The binder covers a mostly helical patch on an anti-sigma factor antagonist from Eubacteriales Family XIII. Incertae Sedis. Glycines and greasy side chains form the middle of this surface, with charged residues around the rim.

The target, possibly one domain of a larger protein: MSLKIQSKFNEELEKWDFVAAGEVDISTAPQLRELLNGAYQEKKADILIHMDDLTYIDSTGLGVIIGAFGRMQENKNKITLINPKENIKKLLSITSLDRILCSEI

The starting design, a 79-residue minibinder: NAAEAEREAEEMFAEFRRLAEEAGADREDFIEFTRVMRAYSKEMLRLNPEKMYQLARRFIKRQFRLFIEDVEEERRAAQ

Predicted starting complex, target first:
Amino acid sequence: MSLKIQSKFNEELEKWDFVAAGEVDISTAPQLRELLNGAYQEKKADILIHMDDLTYIDSTGLGVIIGAFGRMQENKNKITLINPKENIKKLLSITSLDRILCSEI
Amino acid sequence: NAAEAEREAEEMFAEFRRLAEEAGADREDFIEFTRVMRAYSKEMLRLNPEKMYQLARRFIKRQFRLFIEDVEEERRAAQ
């Protein structure tokens, strides 16, 4: 499956902006892991992941996101998932990760 | 010790399964919860197993407590 990720440090917010499109599963999760880890090593800051065009994520992909979040706790930095689709919201709700990773207004 | 850590993790998830069944949790929801937590554990141990093991274990236990709390709250509301 295909996954397309764009990442950029947002100087105004002082946060990483990630835009993820496509699908995250066992075949594409390593790409997500490498980019999240690389960004955080380059600059310790909060990470925003825009999911408007992310159609699917499984347990492997979510594990990668939570793993990155766990490493960021040492600096009290957060990962926020922006605009996850309904199927992804359900997975987050089941695991109570929406309480940690979602910033709904 | 990797073998001991793996054994402890399996004991933890076995206890979670028992508690989830006692609480009447939806089976598919618990399976999905477990898949996510195991994937998370694998990610944490990849980075630094000695430092991350207890952190991951503590996080997973907290998330399970929240999972069960939601199940029990839904049951009370349905009564």

Every structure and outcome here comes from a model, and none has been checked by experiment. Each mutant carries substitutions in the binder and is compared with the current lead, initially the starting design.

What does p.Val36Phe do in the binder's second helix?

Prediction: The effect is strongly negative. Val36 rests against target Ser59, Leu62 and Thr95, whereas the mutant has no reliable binding pose. An aromatic ring is probably too large for the space that valine fills.

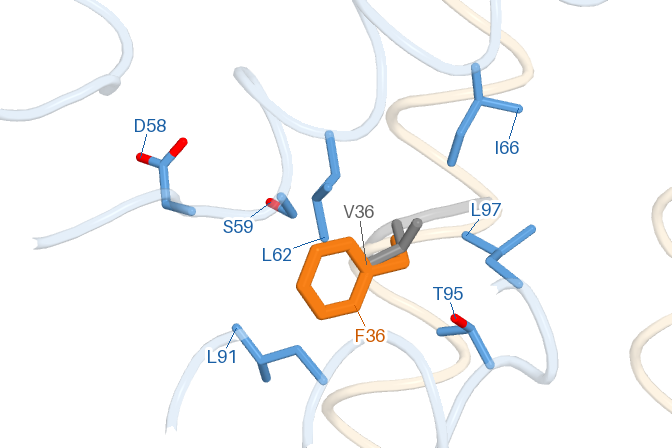
Close-up of p.Val36Phe near target Ser59, Leu62 and Thr95, with the old side chain gray, the new one orange and target residues blue. Here and below, any dashes link polar atoms that lie close in one sampled model; only those that persist from model to model count as bonds in the text.

How does p.Arg46Leu fare?

Prediction: It ranks about level with the current lead, which stays. Binder Arg46 lies against target Arg33, putting like charges close together. Leucine keeps the contact without the charge, and binder Phe67 now meets target Ile94. Any repulsion between the arginines seems to cost little.

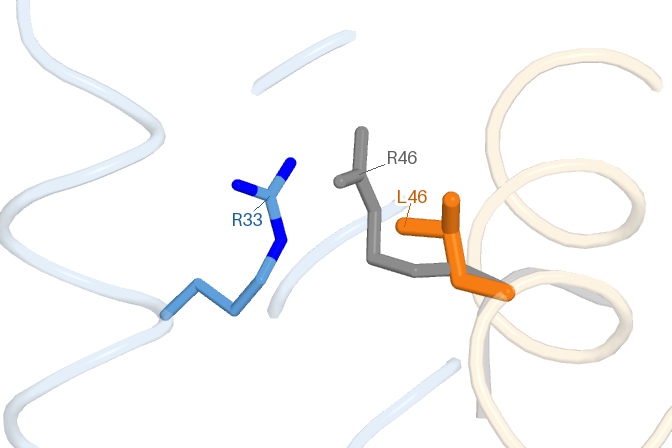
The p.Arg46Leu substitution beside target Arg33.

What happens with p.Ala39Phe?

Prediction: This mutant ranks lower. Ala39 only grazes target Ser59, Thr60 and Gly63, while phenylalanine presses against Ser59 and Thr60. Binder Arg35 also reaches target Ser59, and Phe67 again meets target Ile94. The added contact brings no benefit, perhaps because a large ring suits these small polar residues poorly.

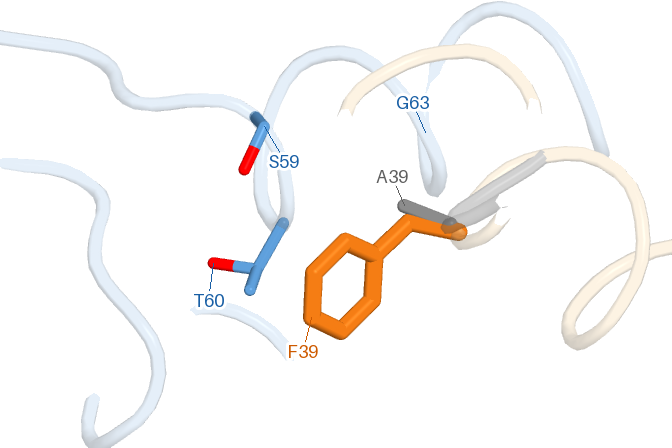
The p.Ala39Phe substitution with target Ser59, Thr60 and Gly63.

And p.Phe33Met?

Prediction: The effect is positive, and this mutant becomes the current lead. Both side chains sit against target Thr95, where flexible methionine may fit more comfortably than a rigid ring. Binder Phe67 picks up target Ile94, but it also did so in mutants that failed to improve, so that is unlikely to be the whole explanation.

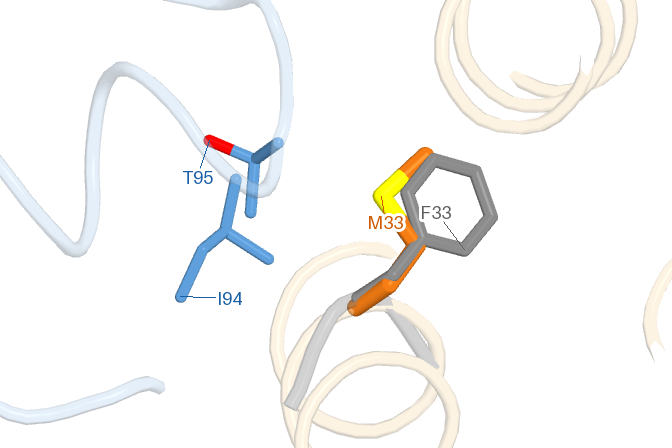
The p.Phe33Met substitution next to target Ile94 and Thr95.

With Met33 in place, what comes of combining p.Asp29Leu, p.Met52Trp and p.Phe59Met?

Prediction: The combination ranks far lower. Leu29 touches target Ile94, as aspartate did. In the third helix, Met52 brushed target Arg71, but tryptophan finds no stable partner. Phe59 lay against target Ile66, Leu97 and Ile100, and methionine loses Leu97. Binder Glu43 and Leu66 also slip off target Gly63 and Ser96, respectively. Poorer filling of the hydrophobic patch may contribute, though this mutant cannot assign the blame.

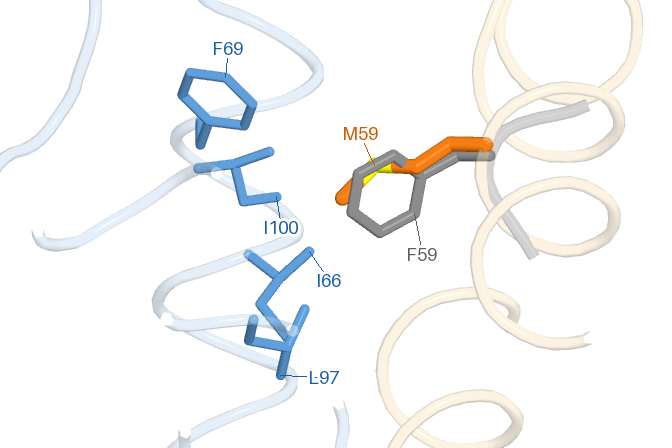
The p.Phe59Met substitution among target Ile66, Phe69, Leu97 and Ile100.

Where does p.Tyr40Glu land?

Prediction: Far below the current lead. Tyr40 covers target Ile66 and Gly67, and with glutamate the model cannot place the binder confidently. Glycine leaves a helix's backbone exposed for a flat ring to lie on, and a charged carboxylate is probably a poor replacement on this nonpolar spot.

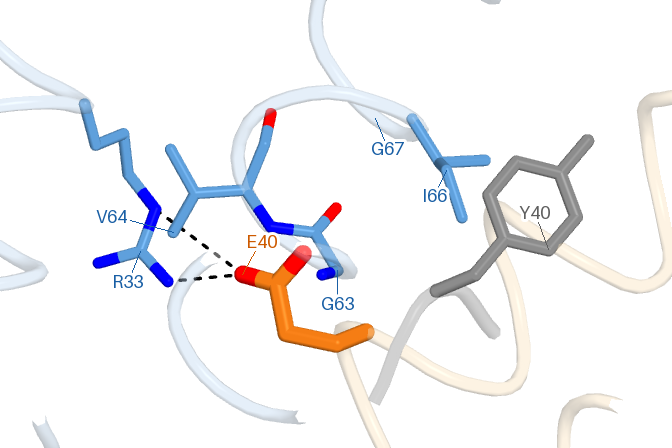
The p.Tyr40Glu substitution with target Gly63, Val64, Ile66 and Gly67.

What is the effect of p.Glu43Gln?

Prediction: It is sharply negative. Glu43 lies across target Gly63 and Val64 and forms a salt bridge with target Arg33. Glutamine keeps the packing, and its backbone hydrogen-bonds to target Arg71, but the salt bridge is gone. Since the two side chains are nearly the same shape, the charge is the likely difference.

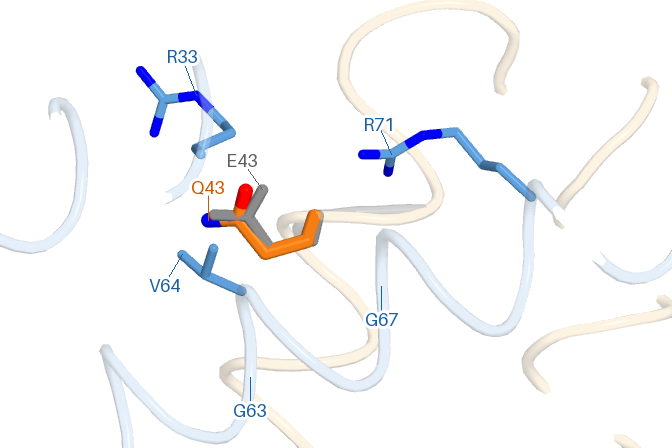
The p.Glu43Gln substitution with target Arg33, Gly63, Val64 and Arg71.

How does p.Met52Trp do on its own?

Prediction: The mutant ranks much lower. Methionine's faint contact with target Arg71 gives way to a tryptophan with no lasting hold on the target, and binder Met44 loses target Gly67. In these surroundings, the bulky ring may disturb its neighbors while adding nothing itself.

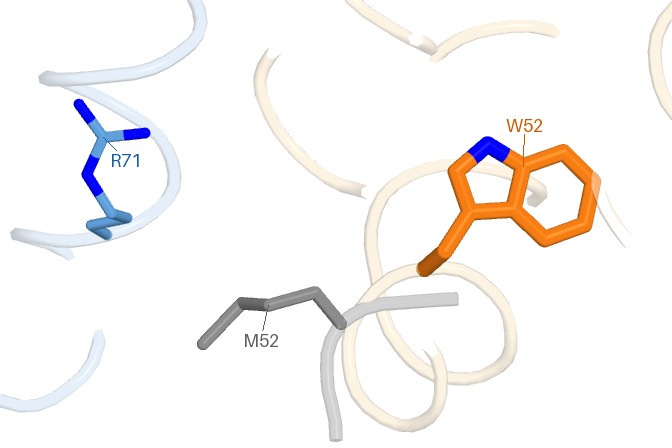
The p.Met52Trp substitution near target Arg71.

What about p.Asp29Trp, p.Met37Gln and p.Leu55Val together?

Prediction: Their effect is strongly negative. In the current lead, Asp29 rests on target Ile94, while Met37 and Leu55 just skim target Ile66 and Gly70, respectively. No dependable pose emerges for the mutant. Added bulk at 29, added polarity at 37 or a poorer helix former at 55 could each be responsible.

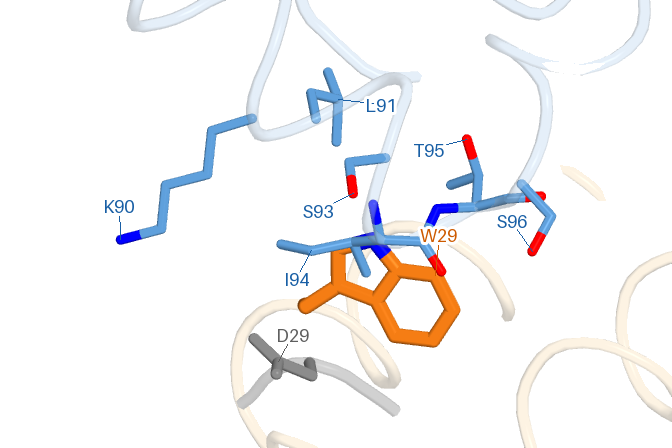
The p.Asp29Trp substitution laid onto the earlier design's pose, near target Leu91, Ile94 and Thr95.

What does p.Tyr40Phe change?

Prediction: It lowers the ranking, though less than glutamate did. Phenylalanine covers target Ile66 and Gly67 just as tyrosine does, so the ring appears to do much of the work. The hydroxyl seems to help too, although the contacts do not show how.

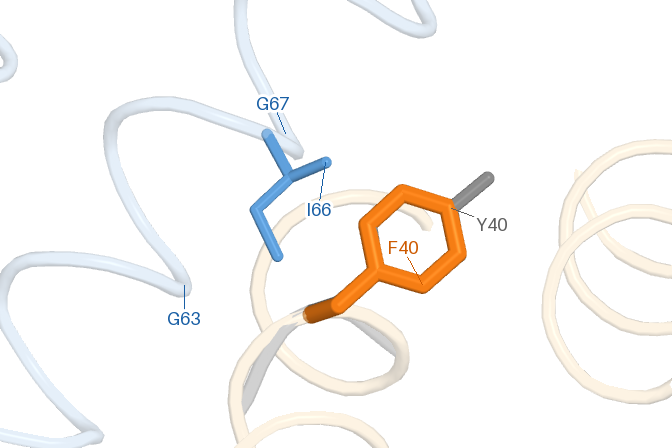
The p.Tyr40Phe substitution over target Gly63, Ile66 and Gly67.

Suppose p.Met33Phe, p.Tyr40Phe and p.Ser41Arg are combined?

Prediction: The effect is negative. Phe33 keeps the contact with target Thr95, which binder Met37 now joins, and Phe40 stays on target Ile66 and Gly67. Neither serine nor arginine at 41 consistently reaches the target. The result agrees with the earlier preferences for Met33 and Tyr40, and leaves the role of Arg41 unclear.

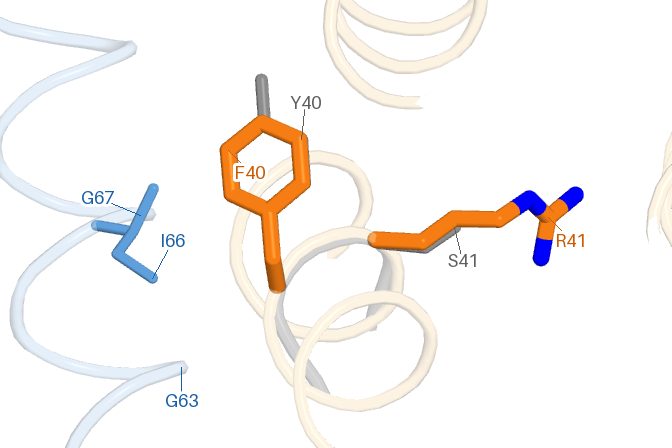
The p.Tyr40Phe and p.Ser41Arg substitutions, shown with target Gly63, Ile66 and Gly67.

How do p.Met52Trp, p.Leu55Lys and p.Asp70Gln fare as a set?

Prediction: This mutant ranks higher and takes over as the current lead, with all three substitutions carried forward. Trp52 now lies against target Arg71 and Glu74, and binder Met44 also reaches Arg71. Where leucine only skimmed target Gly70, Lys55 rests on it and hydrogen-bonds to target Gln73.

Gln70 gives up aspartate's hydrogen bond to target Ser96 and salt bridge to target Arg99, bonding instead to the backbone of target Ser93. Binder Leu66 loses Arg99 as well. Tryptophan alone was strongly unfavorable, so its fit evidently depends on context. Lys55, a helical turn away, may help seat it, but no single substitution can be credited.

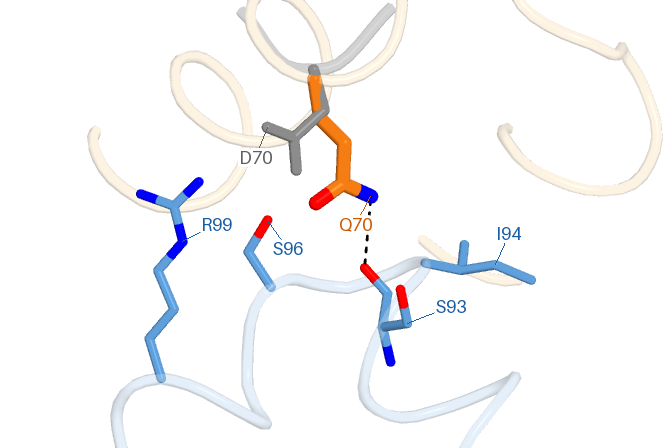
The p.Asp70Gln substitution with target Ser93, Ile94, Ser96 and Arg99.

On this background, what do p.Asp29Leu, p.Glu43Asp and p.Phe59Met do?

Prediction: They have a large negative effect. In the current lead, Asp29 touches target Ile94, Glu43 pairs with target Arg33 while covering Gly63 and Val64, and Phe59 meets target Leu97 and Ile100. The mutant's pose is too uncertain to say which contacts survive. Shortening the acid and removing the ring may both weaken the fit.

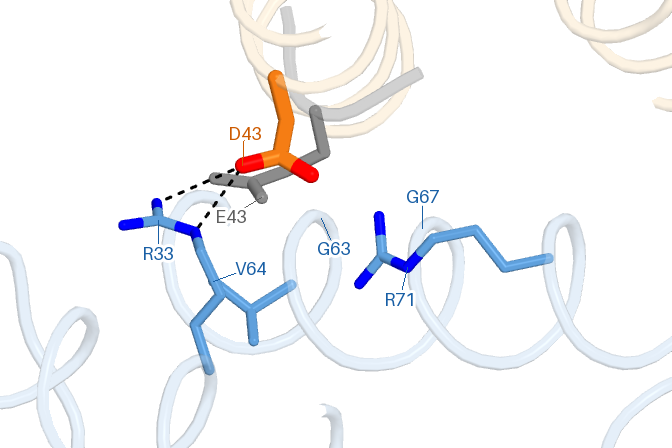
The p.Glu43Asp substitution with target Arg33, Gly63, Val64 and Arg71.

What if p.Glu43Asp and p.Phe59Met come with p.Glu69Arg?

Prediction: This set also ranks far lower. Asp43 forms salt bridges with target Arg33 and Arg71, but no longer covers Gly63 and Val64. Met59 keeps target Ile100 and loses Leu97, while position 69 stays clear of the target before and after. Binder Leu47 gains target Arg71, but Met44 and Trp52 lose it, and Trp52 also leaves target Glu74. An extra salt bridge apparently cannot make up for the lost packing.

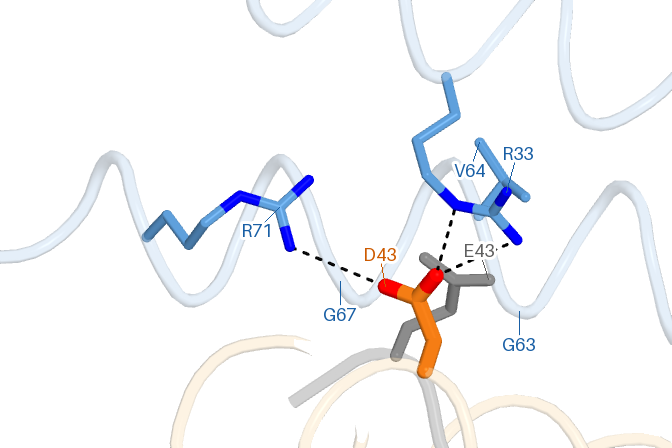
The p.Glu43Asp substitution among target Arg33, Gly63, Val64, Gly67 and Arg71.

Where does p.Lys51Gln rank?

Prediction: Much lower than the current lead. Lys51 forms a salt bridge with target Glu74, whereas glutamine makes no persistent contact. Binder Met44, Trp52 and Lys55 also lose target Arg71, Glu74 and Gly70, respectively. The charge pair may hold this whole edge of the interface in position.

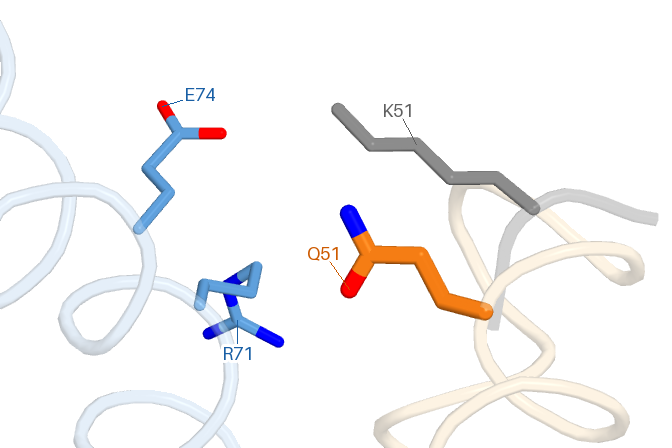
The p.Lys51Gln substitution near target Arg71 and Glu74.

What results from p.Ala39Lys, p.Tyr40Lys and p.Met44Phe?

Prediction: The effect is heavily negative. In the current lead, Ala39 grazes target Ser59, Thr60 and Gly63, Tyr40 covers target Ile66 and Gly67, and Met44 lies along target Gly67, Gly70 and Arg71. The mutant yields no trustworthy pose. Added bulk at 39 and charge at 40 were each unfavorable earlier and may be again, so Phe44 cannot be judged separately.

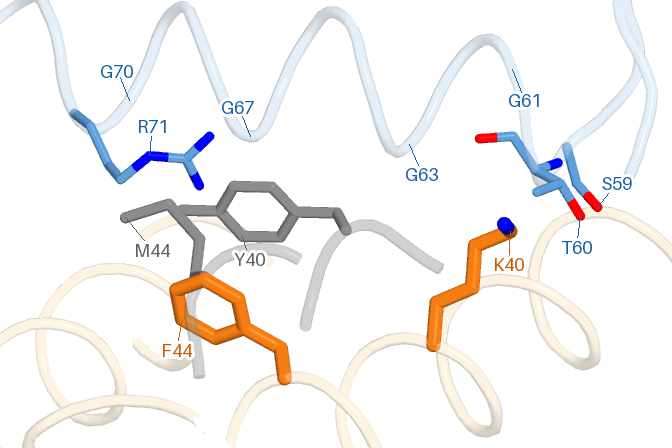
The p.Tyr40Lys and p.Met44Phe substitutions laid onto the earlier design's pose, near target Gly63, Gly67, Gly70 and Arg71.

The best design overall carries p.Phe33Met, p.Met52Trp, p.Leu55Lys and p.Asp70Gln. It ranks far higher than the starting design, and its interface is predicted with confidence.

Its sequence: NAAEAEREAEEMFAEFRRLAEEAGADREDFIEMTRVMRAYSKEMLRLNPEKWYQKARRFIKRQFRLFIEQVEEERRAAQ

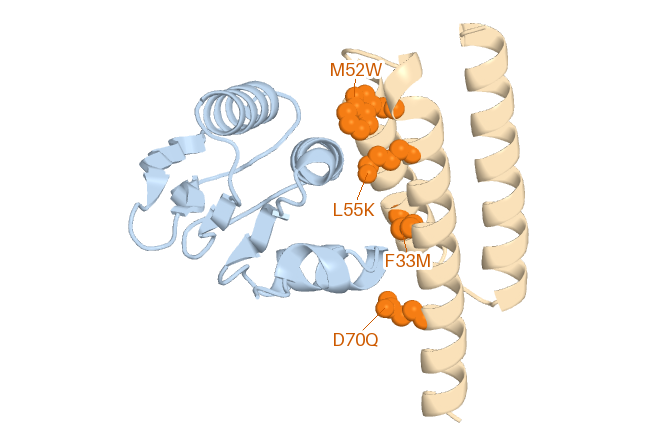
The whole final complex, with the target pale blue, the binder pale orange and side chains that differ from the start as orange spheres.

For this target, the predictions favor a close fit from the binder's second helix: flexible Met33 on target Thr95, compact Val36 beside target Leu62, small Ala39, and Tyr40 over target Ile66 and Gly67. Met44 continues along that glycine-rich helix. Phe59 on target Leu97 and Ile100 also looks worth keeping, though it was only changed alongside other residues.

At the rim, the predictions favor opposite charges, with Glu43 facing target Arg33 and Lys51 facing target Glu74. Trp52, Lys55 and Gln70 are favored as a set, engaging target Arg71 and Glu74, Gly70 and Gln73, and the Ser93 backbone. They weigh against large rings at binder positions 36 and 39, a charge at 40, a neutral amide at 43 or 51, and Trp52 without its companions.